Interviewer: The target is a PRD domain-containing protein from Bacillaceae, possibly just one domain of it, and the binder is a 79-residue minibinder.

Target sequence: MELQELENRLNILLEQEVIDEHAYAVTIDAYKEVINLLNIERLEQGEMLFTHLPMALTRIGNGEEVEGPDSGMMQEVKNSSNYPKAKSLLGFVERNWVKSLPQEEKDFLKLHFTNVLNINEGVK

Starting binder: NPSFENNPLFRVIKRKPKRRRRKRKSSSGFGKVVDLFADIAEDYDMDEDEIEEILRRYYGIKNPRKLRRLVRLVLKALQ

Structure prediction before any mutation:
């Protein structure tokens, strides 16, 4: 997924009022942070993460509750060599969003960032 | 605790996605949103239960009637 492909998807979500403009902007910036961290221009398997993120941020901004992953999934995430980088990316999102993220969403973002990092470093 | 291997969310996240998917014909209006979810479901080769779990938990579609309708629309788009 390149930046233009992400923009096309987010434009659809914004036009249909599934996400708001702030969630759009934070999602674009998070994508840029990920590709910069990996030193790549095309992100494999980004569609799930970068559809989840703006929708979750929009719901959080509206005061809605989110569900978290199961505890067993989080144990595997914490054991990943990419967990420190995933936490750094979560910190980036937290600094750029207007509200505190609930722990449930923090856990989902750790899971998603870890998975995307694993896939895009999977040549090893 | 339910088995992690039976959790639809866990199965989808652990699955290696398809490298290439077929492009859909352009839809209009909310059909474009359905197509976005169908692309994700196709990439991960999701079954109906996996699509429902992803839409409910990851995308926050909590209303049961809306969820079932969206699952049906996504499945139709995959045909």
């Amino acid at each position: 997924m390149e930046l233009q492909e992400l923009e096309n998807r987010l434009n659809i979500l914004l036009e249909q009022e599934v996400i708001d403009e702030h969630a759009y902007a934070v999602t674009i910036d998070a994508y840029k942070e990920v590709i910069n961290l990996l030193n790549i221009e095309r992100l494999e398997q980004g569609e799930m993460l970068f559809t989840h993120l703006p929708m979750a941020l929009t719901r959080i901004g509206n005061g809605e509750e989110v569900e978290g992953p199961d505890s067993g999934m989080m144990q595997e995430v914490k054991n990943s060599s990419n967990y420190p980088k995933a936490k750094s990316l979560l910190g980036f999102v937290e600094r750029n969003w207007v509200k505190s993220l609930p722990q449930e969403e923090k856990d989902f973002l750790k899971l998603h960032f870890t998975n995307v990092l694993n896939i895009n470093e999977g040549v090893k | 605790n339910p088995s992690f291997e039976n959790n639809p969310l866990f199965r989808v996240i652990k699955r290696k996605p398809k490298r290439r998917r077929r492009k859909r014909k352009s839809s209009s209006g909310f059909g474009k949103v359905v197509d976005l979810f169908a692309d994700i479901a196709e990439d991960y080769d999701m079954d109906e239960d996996e699509i429902e779990e992803i839409l409910r938990r990851y995308y926050g579609i909590k209303n049961p009637r809306k969820l079932r309708r969206l699952v049906r629309l996504v499945l139709k788009a995959l045909q």

What is the site like?

Designer: It is mostly helical. Nonpolar target residues such as Leu13, Met48, Met55, Met73 and Phe108 lie among charged ones such as Arg9, Glu47, Arg59 and Glu76. Three binder helices and nearby loops meet this surface. All the complexes are models, so structures and outcomes alike are computed, not measured.

Interviewer: The first candidate is N7Y/R19T/D43N. The binder's loop residue Asn7 hydrogen-bonds to target Asp70, Arg19 has no steady partner, and Asp43 in helix 2 sits near target Glu47.

Designer: Predicted affinity is essentially unchanged, so the starting design stays. Tyr7 rests on target Met73 and the like-charge pairing with Glu47 disappears, perhaps offsetting the lost hydrogen bond.

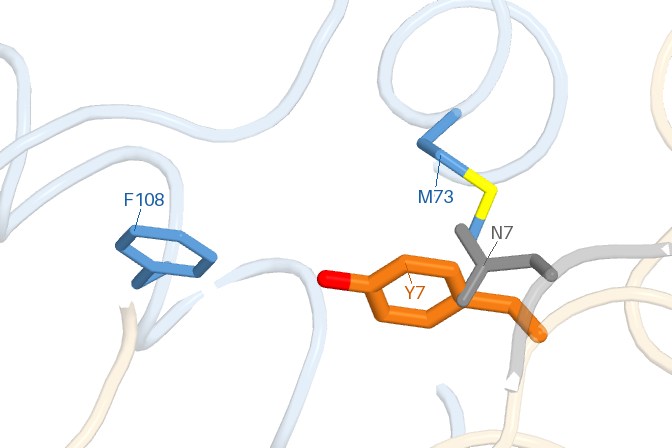
N7Y near target Met73 and Phe108, with the old binder laid onto the new pose, the old side chain gray, the new one orange and target residues blue. Here and below, any dashes link polar atoms that lie close in one sampled model; a bond that most other predictions lack is treated as absent in the text.

Interviewer: What about K32E/R56E? Lys32 in binder helix 2 lies against target Ile12, and Arg56 in helix 3 pairs with target Glu67.

Designer: It ranks about level and is not kept. Glu32 still touches Ile12, now near target Glu15, while Glu56 has no lasting partner. The Arg56 salt bridge seems dispensable.

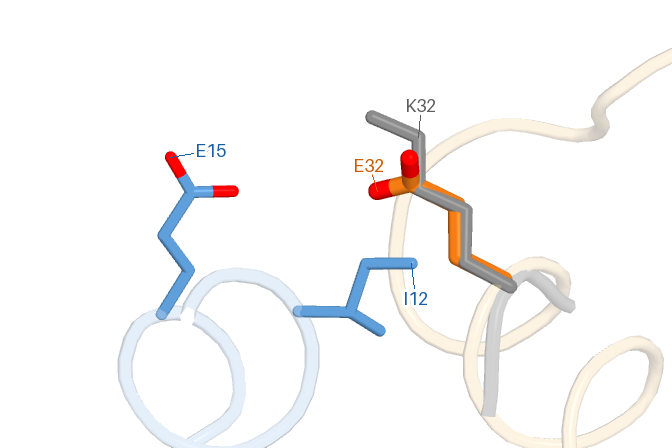
K32E beside target Ile12 and Glu15.

Interviewer: And I13L? Ile13 in binder helix 1 only grazes target Met73, Leu111 and Asn115.

Designer: Predicted affinity increases, making this the best design so far. The leucine settles against target Met48, Leu111 and His112, and its backbone hydrogen-bonds to Asn115. Branching farther from the backbone probably lets it fit this surface better.

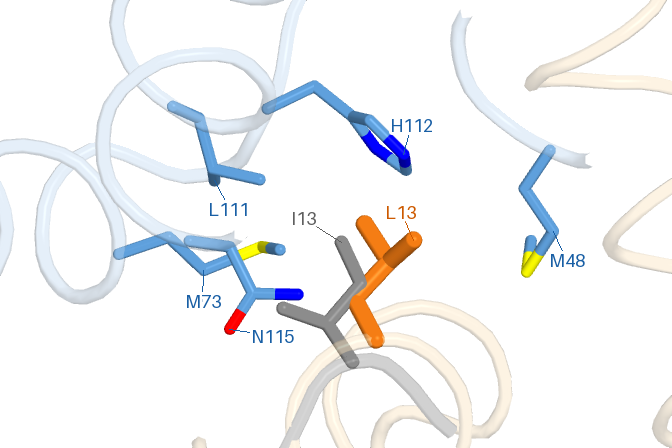
I13L among target Met48, Met73, Leu111, His112 and Asn115.

Interviewer: Next is L36W/Y59W. Binder Leu36, in helix 2, meets target Arg9 and Leu13; Tyr59, in helix 3, covers target Thr51, His52 and Met55.

Designer: This candidate is predicted to bind more weakly and is dropped. Trp36 keeps only Arg9, and Trp59 shifts to target Val18 and Met55. Either ring may be too bulky for its place.

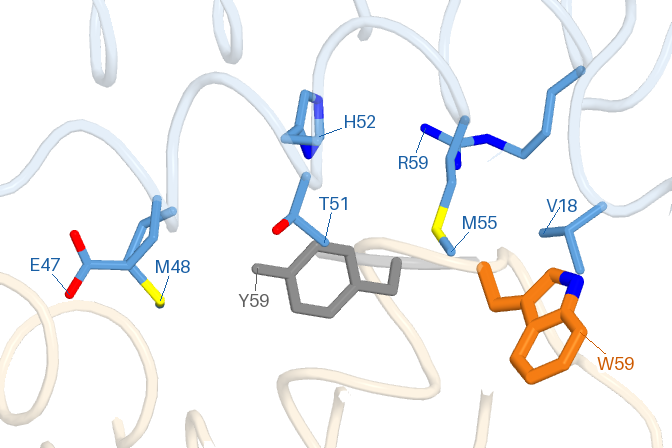
Y59W with target Val18, Thr51, His52, Met55 and their neighbors.

Interviewer: How about F10N/L13P/I40T? In binder helix 1, Phe10 touches target Met73 and Glu76, and Leu13 has the contacts just described. Ile40 in helix 2 lies on target Glu47, Met48 and Thr51.

Designer: It ranks lower, so we leave it. Asn10 hardly reaches the target, Pro13 touches target Gln45 instead, and Thr40 hydrogen-bonds to target Arg9. Lost nonpolar packing is a plausible cause, and proline may also disturb the helix.

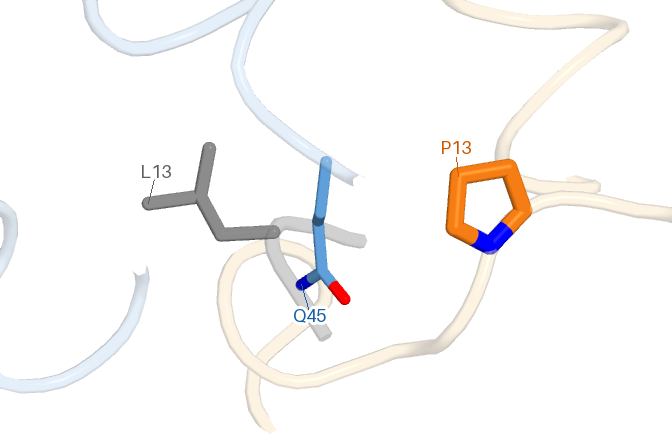
L13P near target Gln45, with the old binder laid onto the new pose.

Interviewer: Consider F30W/V33M in binder helix 2. The Phe30 backbone hydrogen-bonds to target Gln16, and Val33 sits against target Gln16 and Val18.

Designer: Predicted affinity decreases sharply, and both are discarded. Trp30 loses the hydrogen bond, while Met33 keeps the same partners. Crowding is possible, though the contacts hardly explain so large a fall.

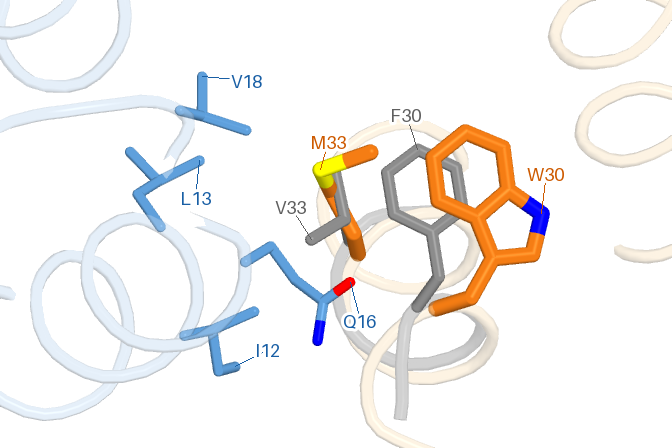
V33M and F30W near target Ile12, Leu13, Gln16 and Val18.

Interviewer: What does R19K do? This binder loop arginine has no consistent target contact.

Designer: The ranking holds steady, and arginine stays. Lysine keeps the charge and likewise finds no partner.

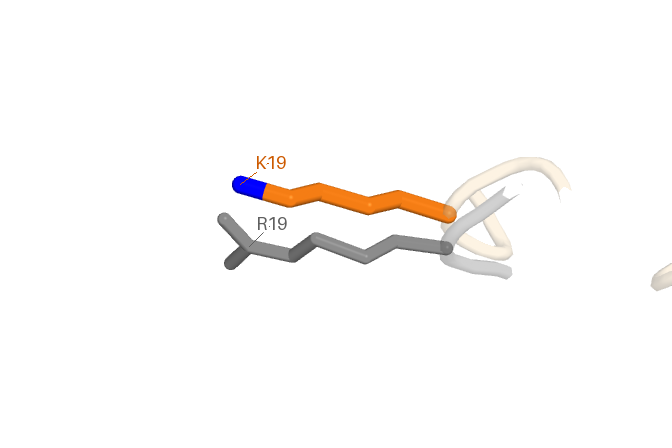
R19K, with no target residue close enough to draw.

Interviewer: Then G29E/I40A/I54M. The binder's loop residue Gly29 brushes target Gln16, Ile40 lies on target Glu47, Met48 and Thr51, and Ile54 in helix 3 touches Met48.

Designer: It ranks far lower and is set aside. Glu29 leans on Gln16 and Met54 retains Met48, but Ala40 scarcely reaches it. A gap at position 40 could be responsible, although no candidate isolates it.

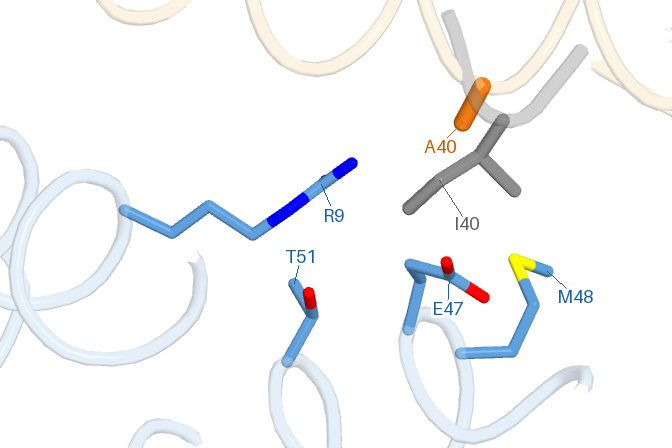
I40A facing target Arg9, Glu47, Met48 and Thr51.

Interviewer: And V33I/F37L/G60S? In binder helix 2, Val33 contacts target Gln16 and Val18, and Phe37 contacts target Thr51 and Met55. The loop's Gly60 skims target Arg59.

Designer: Together they are expected to hurt considerably, so none is kept. Ile33 meets target Ile12, Leu13 and Gln16, and Ser60 hydrogen-bonds to Arg59, but Leu37 loses touch with the target. Leucine may lack the ring's reach. Binder Phe30 also loses its bond to Gln16.

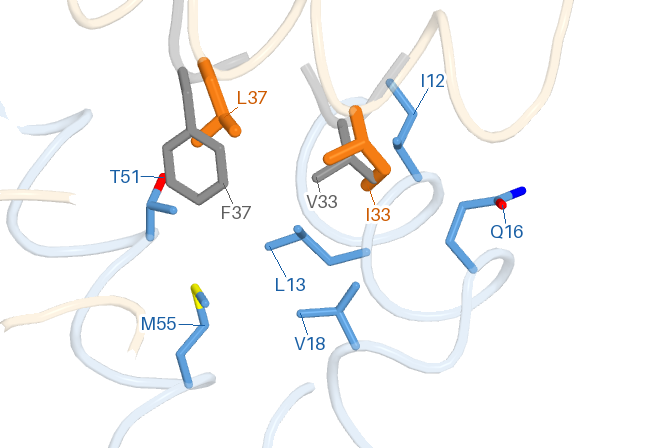
V33I and F37L with target Ile12, Leu13, Gln16, Val18, Thr51 and Met55.

Interviewer: Now N1S/Y58L/Y59F. Binder Asn1 has no regular partner. In helix 3, Tyr58 touches target Met48 and hydrogen-bonds with target His52 and His112, while Tyr59 covers target Thr51, His52 and Met55.

Designer: This one is predicted to bind more tightly and becomes the best design so far. Ser1 remains free. Leu58 nestles among target Met48, His52, Phe108 and His112, Phe59 adds Met48, and both backbones hydrogen-bond to target Arg59. Nonpolar side chains without hydroxyls may seat better here, though the credit cannot be divided.

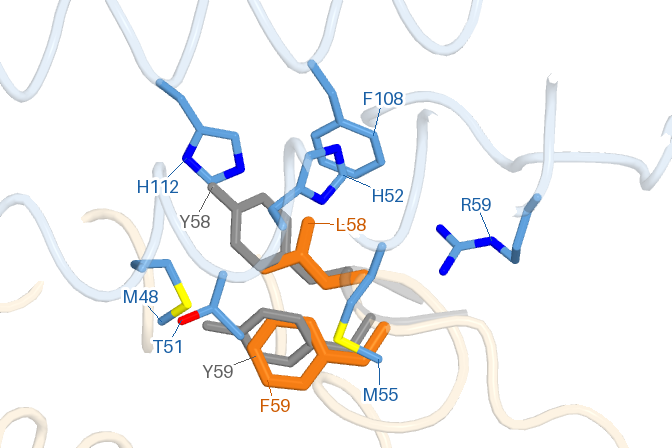
Y58L and Y59F with target Met48, Thr51, His52, Met55, Arg59, Phe108 and His112.

Interviewer: What of N7K/G29L, both in binder loops? Asn7 hydrogen-bonds to target Asp70, and Gly29 just reaches target Gln16.

Designer: Predicted affinity decreases, and we pass over it. Lys7 forms a salt bridge with Asp70, and Leu29 spreads over target Ile12, Glu15 and Gln16. However, binder Phe30 and Phe59 lose their backbone bonds to the target, suggesting that the additions disturb the existing fit.

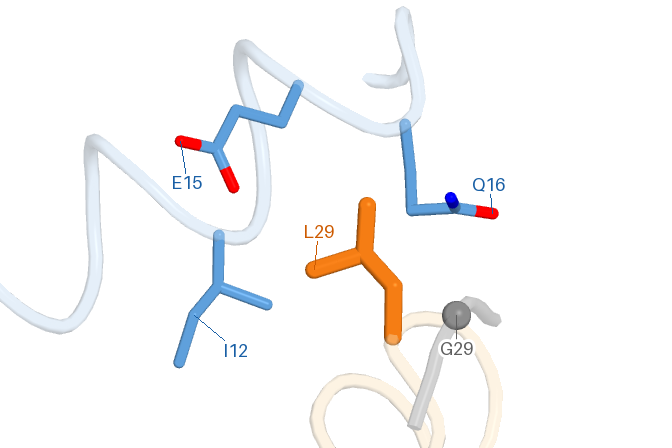
G29L beside target Ile12, Glu15 and Gln16.

Interviewer: Take K14Y/K32I/G60D. Lys14 in binder helix 1 forms a salt bridge with target Glu76, Lys32 rests on target Ile12, and Gly60 skims target Arg59.

Designer: The ranking falls a long way, so these go too. Tyr14 loses Glu76, while Ile32 keeps Ile12. Asp60 pairs with Arg59 but also approaches target Glu64. The lost bridge, that repulsion or the loss of glycine's flexibility could each contribute.

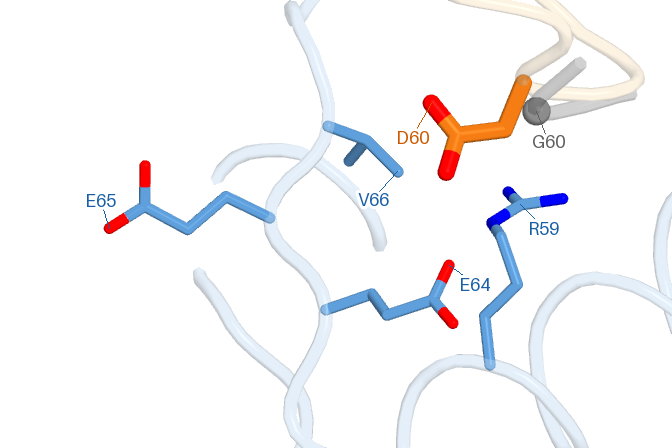
G60D near target Arg59, Glu64, Glu65 and Val66.

Interviewer: And Y44A? Tyr44 in binder helix 2 lies against target Met48.

Designer: Predicted affinity hardly moves, and tyrosine stays. Ala44 makes no steady contact, so the ring appears to add little, perhaps because other binder residues also cover Met48.

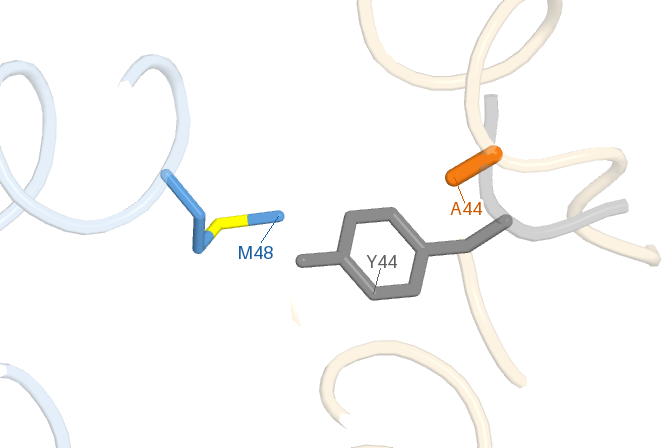
Y44A near target Met48.

Interviewer: How does L13F/L36R/D39P fare? Binder Leu13 touches target Leu111. In helix 2, Leu36 meets target Arg9, Ile12 and Leu13, and Asp39 grazes Arg9.

Designer: It ranks far lower and is abandoned. The modeled placement is too uncertain to read contacts from. An oversized ring, an arginine facing Arg9 and a proline within a helix are all possible causes.

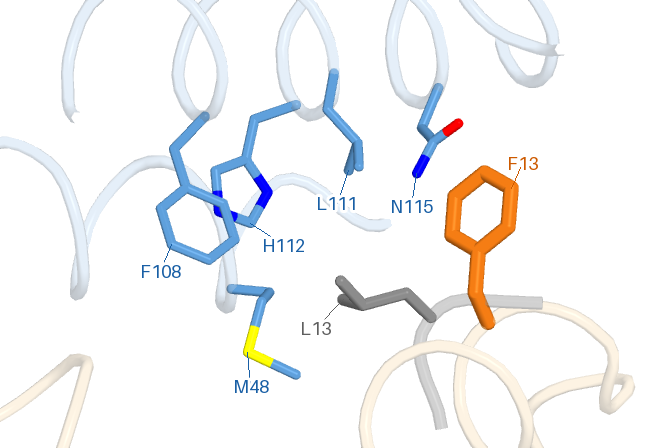
L13F laid onto the earlier design's pose, near target Met48, Phe108, Leu111, His112 and Asn115.

Interviewer: What about F10Y/P17A? Binder Phe10 rests on target Met73, and the loop's Pro17 on target Gln45.

Designer: The pair is expected to help, giving a new best design so far. Tyr10 keeps Met73 and hydrogen-bonds to target Glu76, while the backbones of Ala17 and binder Arg15 bond to Gln45. Tyrosine seems suited to a nonpolar patch with an acidic edge, and removing proline may free the loop. Either could account for the gain.

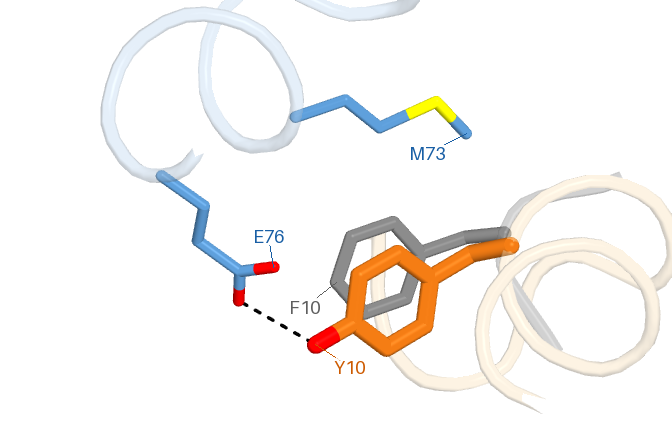
F10Y with target Met73 and Glu76.

Interviewer: Next, F37K/M46V. Binder Phe37 sits on target Met55, and Met46, in a loop, lightly touches target Met48.

Designer: Predicted affinity decreases steeply, and neither is retained. No reliable binding arrangement emerges. A charged lysine probably suits Met55 poorly, though Val46 may share the blame.

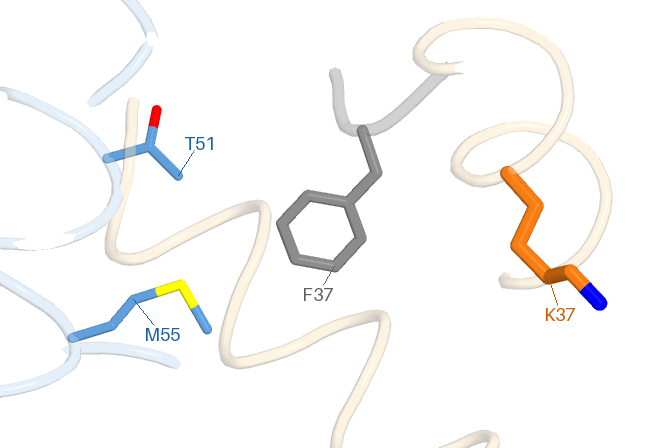
F37K laid onto the earlier design's pose, near target Thr51 and Met55.

Interviewer: And L36W/D39E/L58Q? Binder Leu36 contacts target Arg9 and Leu13, Asp39 grazes Arg9, and Leu58 lies against target Met48 and Phe108.

Designer: It is predicted to bind more weakly and is not carried forward. Trp36 trades Leu13 for target Glu47 and Thr51, Glu39 pairs with Arg9, and Gln58 hydrogen-bonds to target His52 and His112. Both Gln58 and binder Ile40 lose Met48, so the polar gains may not repay the lost packing.

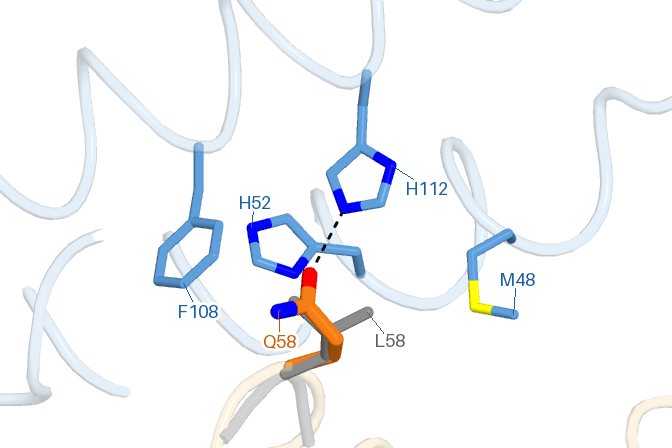
L58Q among target Met48, His52, Phe108 and His112.

Interviewer: What about R19K on this background, where binder Arg19 forms a salt bridge with target Glu47?

Designer: The two rank much alike, so arginine remains. Lys19 does not hold the bridge, which apparently matters little.

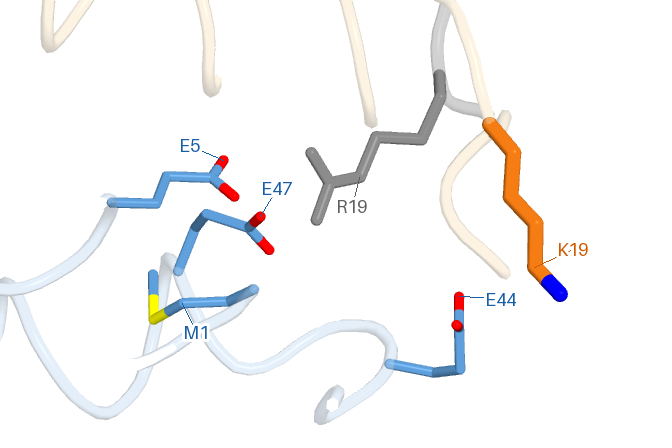
R19K with target Met1, Glu5, Glu44 and Glu47.

Interviewer: Which design is best overall?

Designer: The one carrying N1S/F10Y/I13L/P17A/Y58L/Y59F. It ranks far above the start, with a confidently predicted interface.

Final binder: SPSFENNPLYRVLKRKAKRRRRKRKSSSGFGKVVDLFADIAEDYDMDEDEIEEILRRLFGIKNPRKLRRLVRLVLKALQ

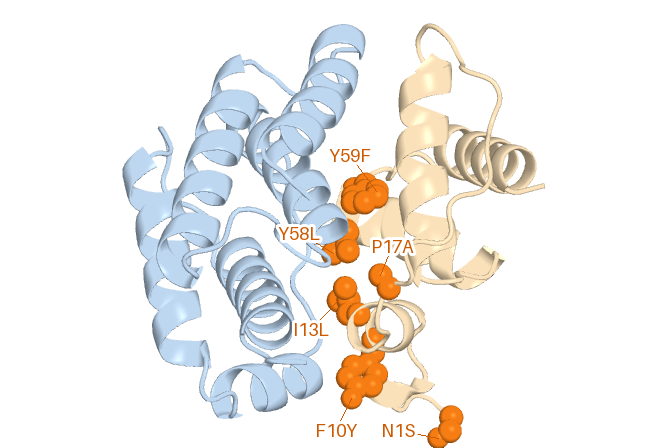
The final complex, with the target pale blue, the binder pale orange and side chains that differ from the start as orange spheres.

Interviewer: So what does this target want from a binder?

Designer: The predictions favor well-fitted nonpolar side chains: leucine at binder position 13 against target Leu111, Leu58 against target Met48 and Phe108, and Phe59 over target Thr51, His52 and Met55. In binder helix 2, they favor keeping Phe30, Val33, Leu36, Phe37 and Ile40. At the edges, they favor binder Tyr10 and Lys14 beside target Glu76, and Ala17 beside target Gln45. Binder positions 19, 32, 44 and 56 look more tolerant.

Candidates rank lower when they put tryptophan in the interface or proline in a helix, shrink Phe37 or Ile40, replace Gly29 or Gly60, or trade nonpolar packing for polar contacts. Those substitutions all come in combinations, so each warning is tentative. Of the favored substitutions, only I13L shows a predicted gain on its own.